A flat, mostly aromatic surface asks a binder for greasy contact, while a helix lined with amide side chains asks for hydrogen bonds. This site poses both demands at once. A good binder has to cover exposed rings without burying polar groups that are left unsatisfied.

The target is an acylphosphatase from Lactobacillaceae, possibly one domain of a longer protein. The binder is a nanobody, which reaches its target mainly through three loops, CDR1, CDR2 and CDR3. Structures and binding effects here are all computed predictions; nothing has been measured.

Target sequence: MRKEIYLYGDTSFGGAKYFAQQNAMTLNLTGLSKKDKEKIIIEVQGPESTLDKYLKKVSKGSPFFKVTKVESKDIDEVSKEKTFAIK

Starting nanobody: EVQLVESGGGLVQAGGSLRLSCAASGFLSSGNFMYWYRQAPGKEREWVAAIASSGITKYADSVKGRFTISRDNSKNTVYLQMNSLKPEDTAVYYCNVLDILSESFSVEYWGQGTQVTVSS

Backbone model:
């Protein structure tokens, strides 16, 4: 399963993409993160139950990325993805 | 491999002060974020303070005005000056580092913790 997640918040400190990456790596998930204005866009792929845990973890944010709004949807899987990339 | 070692914990009277240190043994990149967390008995681990390699700081509301986070980039060391300590500050304090190794890769490290006990 693959999800697209939008995390809205203050992205000015530059750490939010790496926060998304570390949470995915800890859960052995693949995908990508990228910054788009006032949000971080995450695509994350793995087992559904693990994706649910991931979504809950990242929705809480971090000290340098306070999340004010979260949106998610299911999207098509990507074959042969082995990493969590920063875009 | 980087290891984080906390020090400076101990027993102190309410109203007193302690200074915690956390030194990274090993190589950190020039871009990183350093954090203090704490965990009291029977409670979840909670964030206390954070400092970016740029020097920008953030604090939990419960410690604002009493605690000061600082860092020495030449020693890869983060400090937590804790003033006006209260019994509710009693916890194990943990150091945490998010090290940005490249535009596409990061690593997270945790220390073993240091006990702070504030008696009334």

Residues are numbered sequentially along each chain, so the nanobody numbers follow no antibody scheme. On the target, the helical part of the site offers Tyr18, Phe19, Gln21, Gln22, Asn23 and Thr26, with Lys60 on another helical stretch. The loops add Phe13, Gly14, Pro63 and Phe64. The starting nanobody, the first incumbent, has no reliably predicted placement on this surface, so its contacts can't be read residue by residue.

## F105L/S106G/V107A

The F105L/S106G/V107A mutant underperforms the incumbent in predicted binding, and the starting design stays. All three mutations sit side by side in CDR3. Phe105 loses its aromatic ring for a smaller aliphatic chain, Ser106 loses its hydroxyl, and Val107 shrinks to alanine. One possible reason is that the loop gives up too much side chain at once. Neither design has a trustworthy pose, so no contact supports that, and the three effects can't be separated.

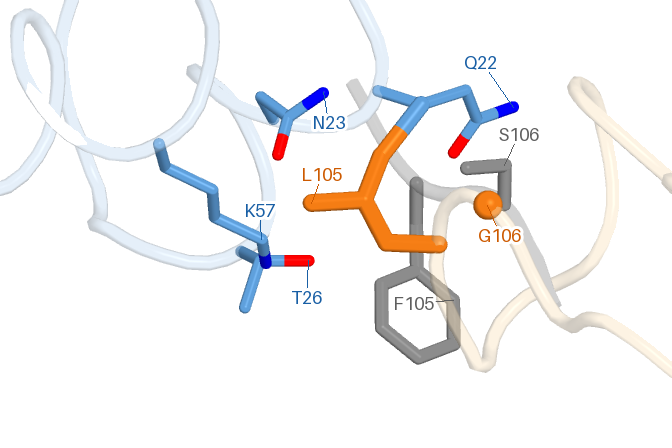
F105L and S106G in close-up, old side chains gray, new ones orange and target residues blue, including Gln22, Asn23 and Thr26, with the old binder laid onto the new pose. Here and below, any dashes link polar atoms that lie close in one sampled model; the text follows the consensus of the predictions, so the two can differ.

## S106G/V107A/E108F

It is S106G/V107A/E108F, again in CDR3, whose consequences come next: predicted binding worsens, and the incumbent is kept. Phe105 is left alone this time, and the acidic Glu108 becomes a large aromatic. A phenylalanine could in principle suit a site rich in rings, but the placement is uncertain before and after the change. The contacts therefore don't say which mutation costs the most.

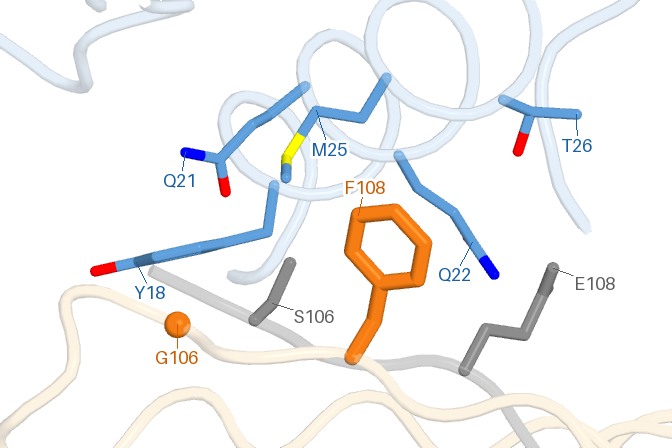
S106G and E108F in close-up, with target residues including Tyr18, Gln21 and Gln22.

## F105Y

The F105Y mutant, scored against the target, shows a predicted loss in affinity, so the starting design remains the incumbent. This is a single mutation, and the loss belongs to it alone. Tyrosine keeps the ring of Phe105 and adds a hydroxyl. That polar group may lack a partner where it lands, though neither side chain has a dependable contact to confirm it.

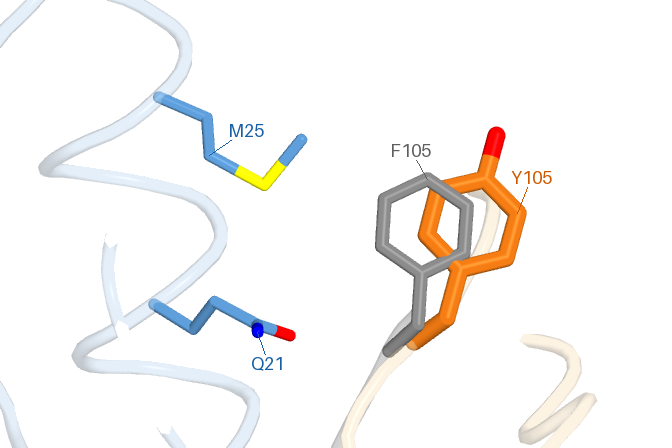
F105Y in close-up, with target residues Gln21 and Met25.

## L98G/I100V

The L98G/I100V mutant is predicted to weaken affinity for the target, and it is set aside. Both positions lie early in CDR3. Leu98 loses its whole side chain, while Ile100 gives up only a methylene and stays hydrophobic. The likelier cost is the lost greasy surface at 98, but that is an inference from size alone, because no firm contacts exist for either version.

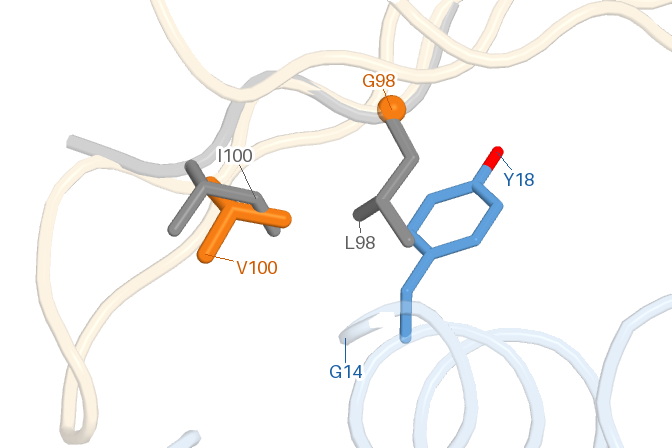
L98G and I100V in close-up, with target residues Gly14 and Tyr18 and the old binder laid onto the new pose.

## K58F/F105T

Against the incumbent, the K58F/F105T mutant is predicted to underperform, and the starting design carries on. Lys58 in CDR2 trades a long charged chain for an aromatic ring, while Phe105 in CDR3 trades its ring for a small polar threonine. The pair moves hydrophobic bulk from one loop to another. Without a settled pose on either side, the contacts can't explain the result or divide the blame.

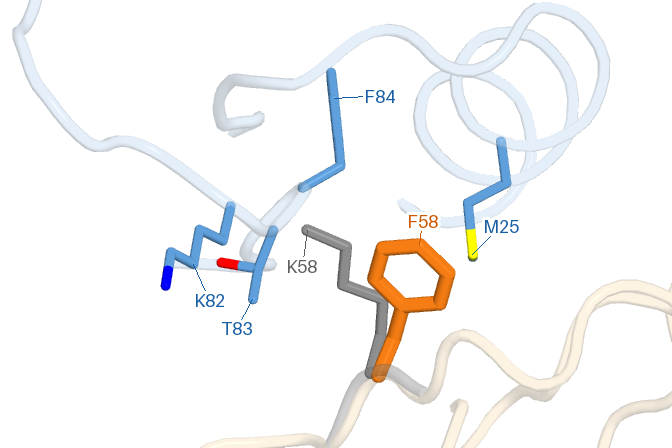
K58F in close-up, with target residues including Met25, Lys82 and Phe84 and the old binder laid onto the new pose.

## I56F/V107Q

It is I56F/V107Q whose effect is reported here: predicted binding worsens, and the incumbent holds its place. Ile56 in CDR2 becomes a bulkier aromatic, and Val107 in CDR3 becomes a longer, polar glutamine. Glutamine may carry a burden if its amide finds no partner. That remains a guess, since neither residue has a reliable contact before or after.

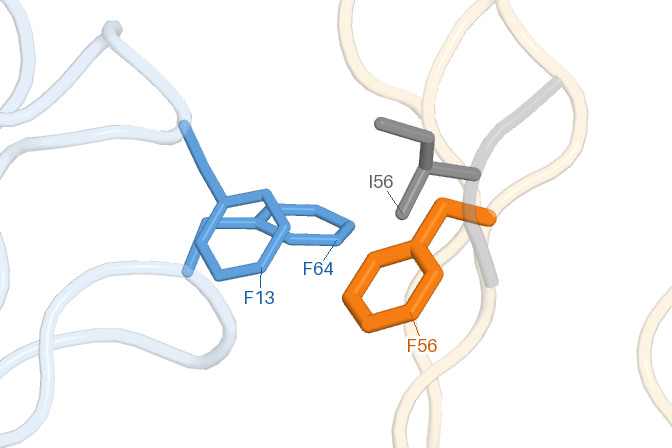
I56F in close-up, with target residues Phe13 and Phe64.

## M34Y/S104D/S106A

The M34Y/S104D/S106A mutant shows a predicted loss in affinity, and the starting design stays in place. Met34 in CDR1 gains a ring and a hydroxyl. In CDR3, Ser104 takes on a negative charge and Ser106 loses its hydroxyl. The new charge could be costly if it is buried without a partner, but the uncertain placement leaves the cause open among the three mutations.

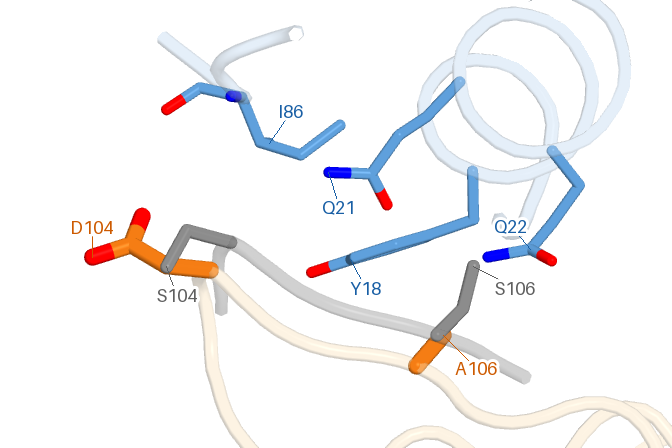
S104D and S106A in close-up, with target residues including Tyr18, Gln21 and Gln22.

## I56V/E103P/S106K

The I56V/E103P/S106K mutant is predicted to weaken affinity for the target, and it isn't carried forward. Ile56 in CDR2 is only trimmed. The CDR3 changes are more drastic: Glu103 becomes proline, which restricts the backbone, and Ser106 becomes a long, positively charged lysine. Proline may stop the loop from taking a useful shape, but no dependable contacts exist to test that.

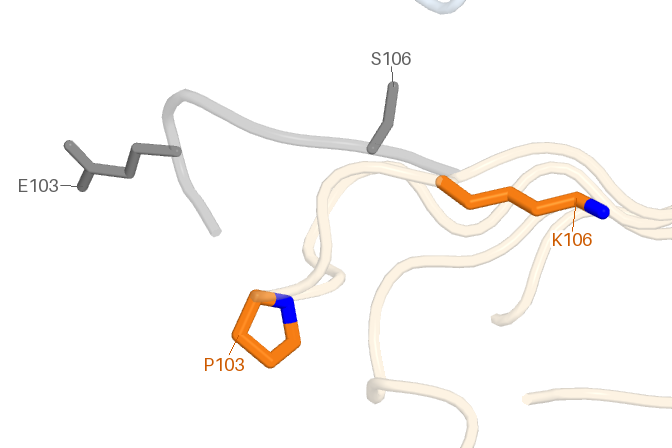
E103P and S106K in close-up, with the old binder laid onto the new pose and no target residue close enough to be drawn.

## A52M

On its own, the A52M mutant underperforms the incumbent in the prediction, and the starting design is retained. Ala52 is a small CDR2 residue, and methionine gives it a long, flexible hydrophobic chain. Such a chain should in general suit an aromatic surface, so the loss is not what simple chemistry suggests. With the pose unsettled both before and after, the contacts offer no explanation.

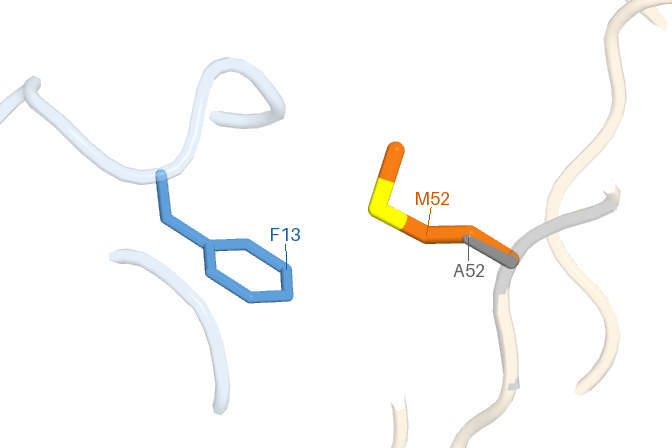
A52M in close-up, with target residue Phe13 and the old binder laid onto the new pose.

## Y35K/I51T

It is Y35K/I51T whose consequences are weighed now: predicted binding worsens, and the incumbent is unchanged. Tyr35 in CDR1 swaps an aromatic ring for a charged chain, and Ile51 in CDR2 swaps a greasy side chain for a smaller, more polar one. Both mutations remove hydrophobic character, which plausibly hurts near exposed rings. No reliable contact confirms this or separates the two.

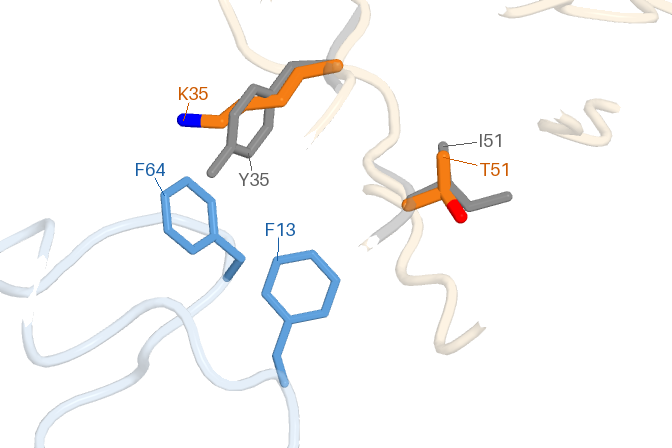
Y35K and I51T in close-up, with target residues Phe13 and Phe64 and the old binder laid onto the new pose.

## A52M/F105L/E108F

The A52M/F105L/E108F mutant, scored against the target, shows a predicted gain in affinity and becomes the new incumbent. Contacts can now be read. Met52 lies against the target's Phe13 and Phe64, and Leu105 makes only slight contact with Tyr18 and Gln21. Phe108 rests against Gln22, and its backbone hydrogen-bonds to the same residue. Swapping the acidic Glu108 for a ring probably suits this contact, but the gain belongs to the set. A52M loses when made alone, and F105L and E108F each appeared earlier in a losing combination.

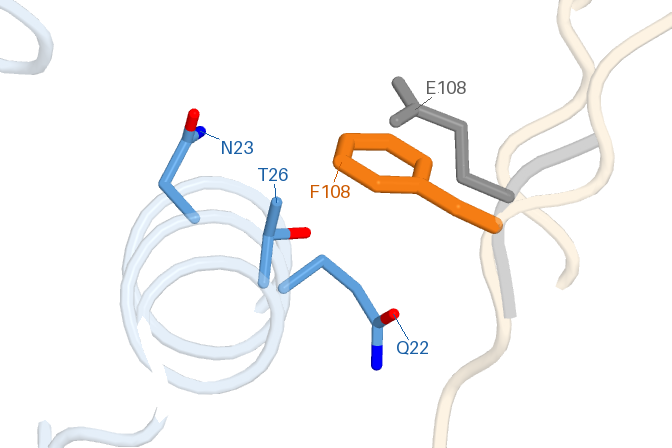
E108F in close-up, with target residues Gln22, Asn23 and Thr26.

## I100P/S106I

The I100P/S106I mutant is predicted to weaken affinity for the target by a large margin, and the incumbent stays. In the incumbent, Ile100 packs against Tyr18. Ser106 also touches Tyr18, its side chain hydrogen-bonds to Gln21 and Gln22, and its backbone bonds to Gln22. After the change, neither position has a dependable contact. Isoleucine can't replace the serine's hydrogen bonds, and proline may strain the loop, though the two costs can't be told apart.

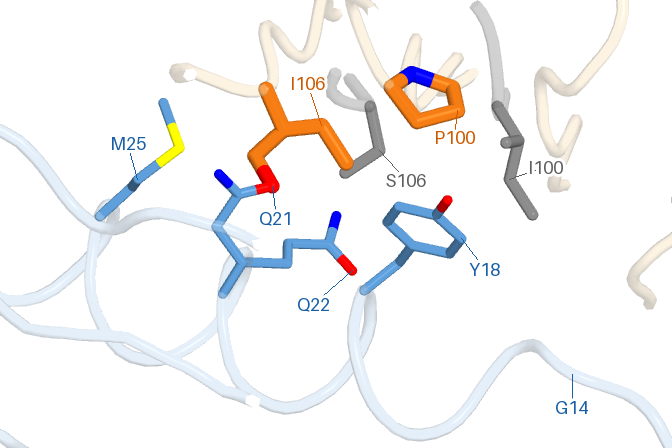
I100P and S106I in close-up, with target residues including Tyr18, Gln21 and Gln22.

## Y35R/S106N/F108A

Against the incumbent, the Y35R/S106N/F108A mutant is predicted to underperform badly, and it is dropped. Tyr35 had been resting on Pro63, Ser106 had been bonding to Gln21 and Gln22, and Phe108 had been covering Gln22 while its backbone bonded there. None of these contacts survives in a trustworthy form. Losing two aromatic rings at once is a plausible reason, but the asparagine may contribute as well.

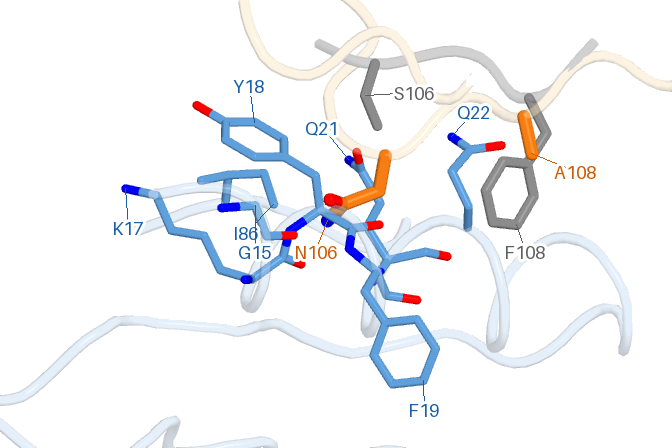
S106N and F108A in close-up, with target residues including Tyr18, Gln21 and Gln22 and the variant laid onto the earlier design's pose.

## S106G

It is S106G alone whose effect is reported here: predicted binding improves, and the mutant becomes the incumbent. Ser106 gives up its contact with Tyr18 and its side-chain hydrogen bonds to Gln21 and Gln22. Gly106 keeps a backbone hydrogen bond to Gln22 and adds one to Gln21. It seems the backbone can serve these two amides without help from a side chain. The same mutation sat in two losing sets on the starting design, so its value may depend on the surrounding loop.

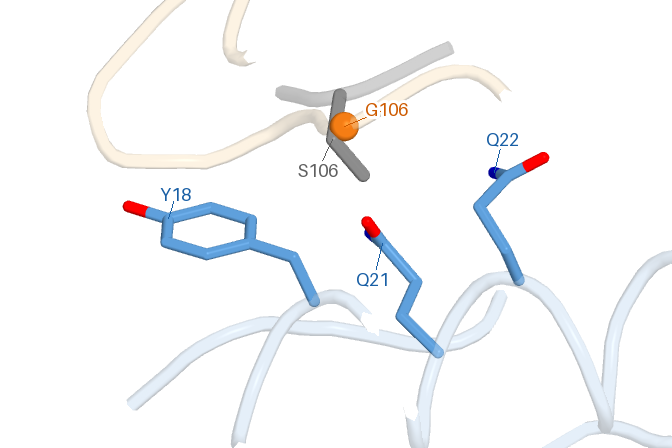
S106G in close-up, with target residues Tyr18, Gln21 and Gln22.

## G31K/V107A

The G31K/V107A mutant shows a further predicted gain in affinity, and it takes over as the incumbent. Gly31 in CDR1 had no lasting contact with the target, whereas the side chain of Lys31 hydrogen-bonds to the backbone of Phe13. In CDR3, Ala107 grazes Gln22 just as Val107 did. Elsewhere, Phe33 now packs on Phe13, Leu98 on Phe19, and Phe108 on Asn23. The new lysine bond is the clearest candidate for the gain, but V107A was not tested separately.

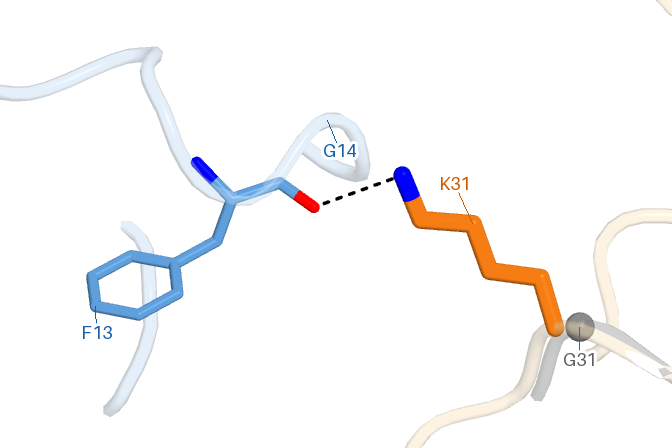
G31K in close-up, with target residues Phe13 and Gly14.

## M52I/S104D/A107P

The M52I/S104D/A107P mutant is predicted to weaken affinity severely, and the incumbent stands. Met52 had been packing on Phe13 and Phe64, the backbone of Ser104 had been hydrogen-bonding to Gln21, and Ala107 had been grazing Gln22. All three lose any reliable contact. Proline can't donate a backbone hydrogen bond and restricts the loop, so it is one suspect. The added charge at 104 is another, and the set doesn't decide between them.

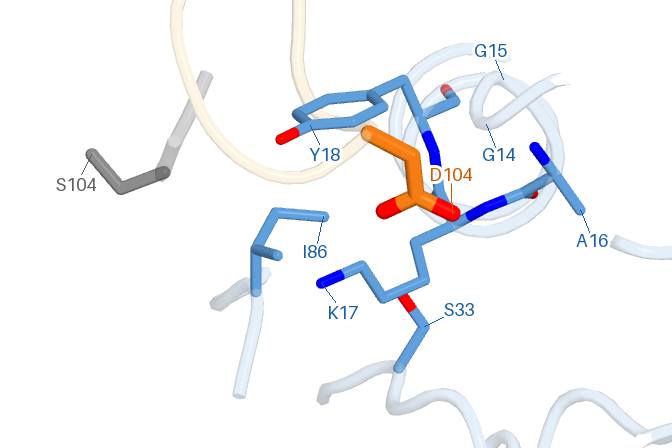
S104D in close-up, with target residues including Gly15, Tyr18 and Ile86 and the variant laid onto the earlier design's pose.

## The best design and what this target wants

The best design overall is the G31K/V107A mutant, which also carries A52M, F105L, E108F and S106G. It is predicted to bind far better than the starting nanobody, with moderate confidence in its interface.

Final design: EVQLVESGGGLVQAGGSLRLSCAASGFLSSKNFMYWYRQAPGKEREWVAAIMSSGITKYADSVKGRFTISRDNSKNTVYLQMNSLKPEDTAVYYCNVLDILSESLGAFYWGQGTQVTVSS

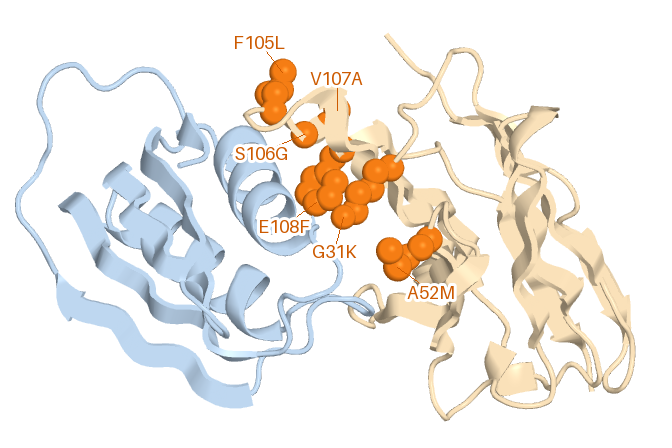
The whole final complex, with the target pale blue, the binder pale orange and the side chains that differ from the start shown as orange spheres.

The predictions favor a binder that covers the target's Phe13, Pro63 and Phe64 with hydrophobic side chains. Phe33, Tyr35, Trp47, Ala50, Met52 and Ile56 do this, helped by the long chain of Lys58. Positively charged replacements at 35 appear only in losing sets. Methionine at 52 works in the final setting, though not alone on the starting design.

Against the helix, Leu98 and Ile100 should stay hydrophobic to meet Tyr18 and Phe19. Phe108 covers Phe19, Gln22 and Asn23, and the set that cuts it to alanine fares far worse. The CDR3 backbone matters as much: Ser102 and Glu103 bond to Tyr18, Ser104 to Gln21, Gly106 to both Gln21 and Gln22, and Phe108 to Gln22. Glycine at 106 is the one CDR3 gain isolated by itself, and only once the loop around it had changed.

Polar partners help at the edges, where Lys31 reaches the backbone of Phe13 and Glu44 forms a salt bridge with Lys60. The predictions advise against proline at 100, 103 or 107 and aspartate at 104, although each was tried only alongside other mutations. The broader lesson is that a mutation's predicted value depends on its background, so one that fails early can deserve a second look.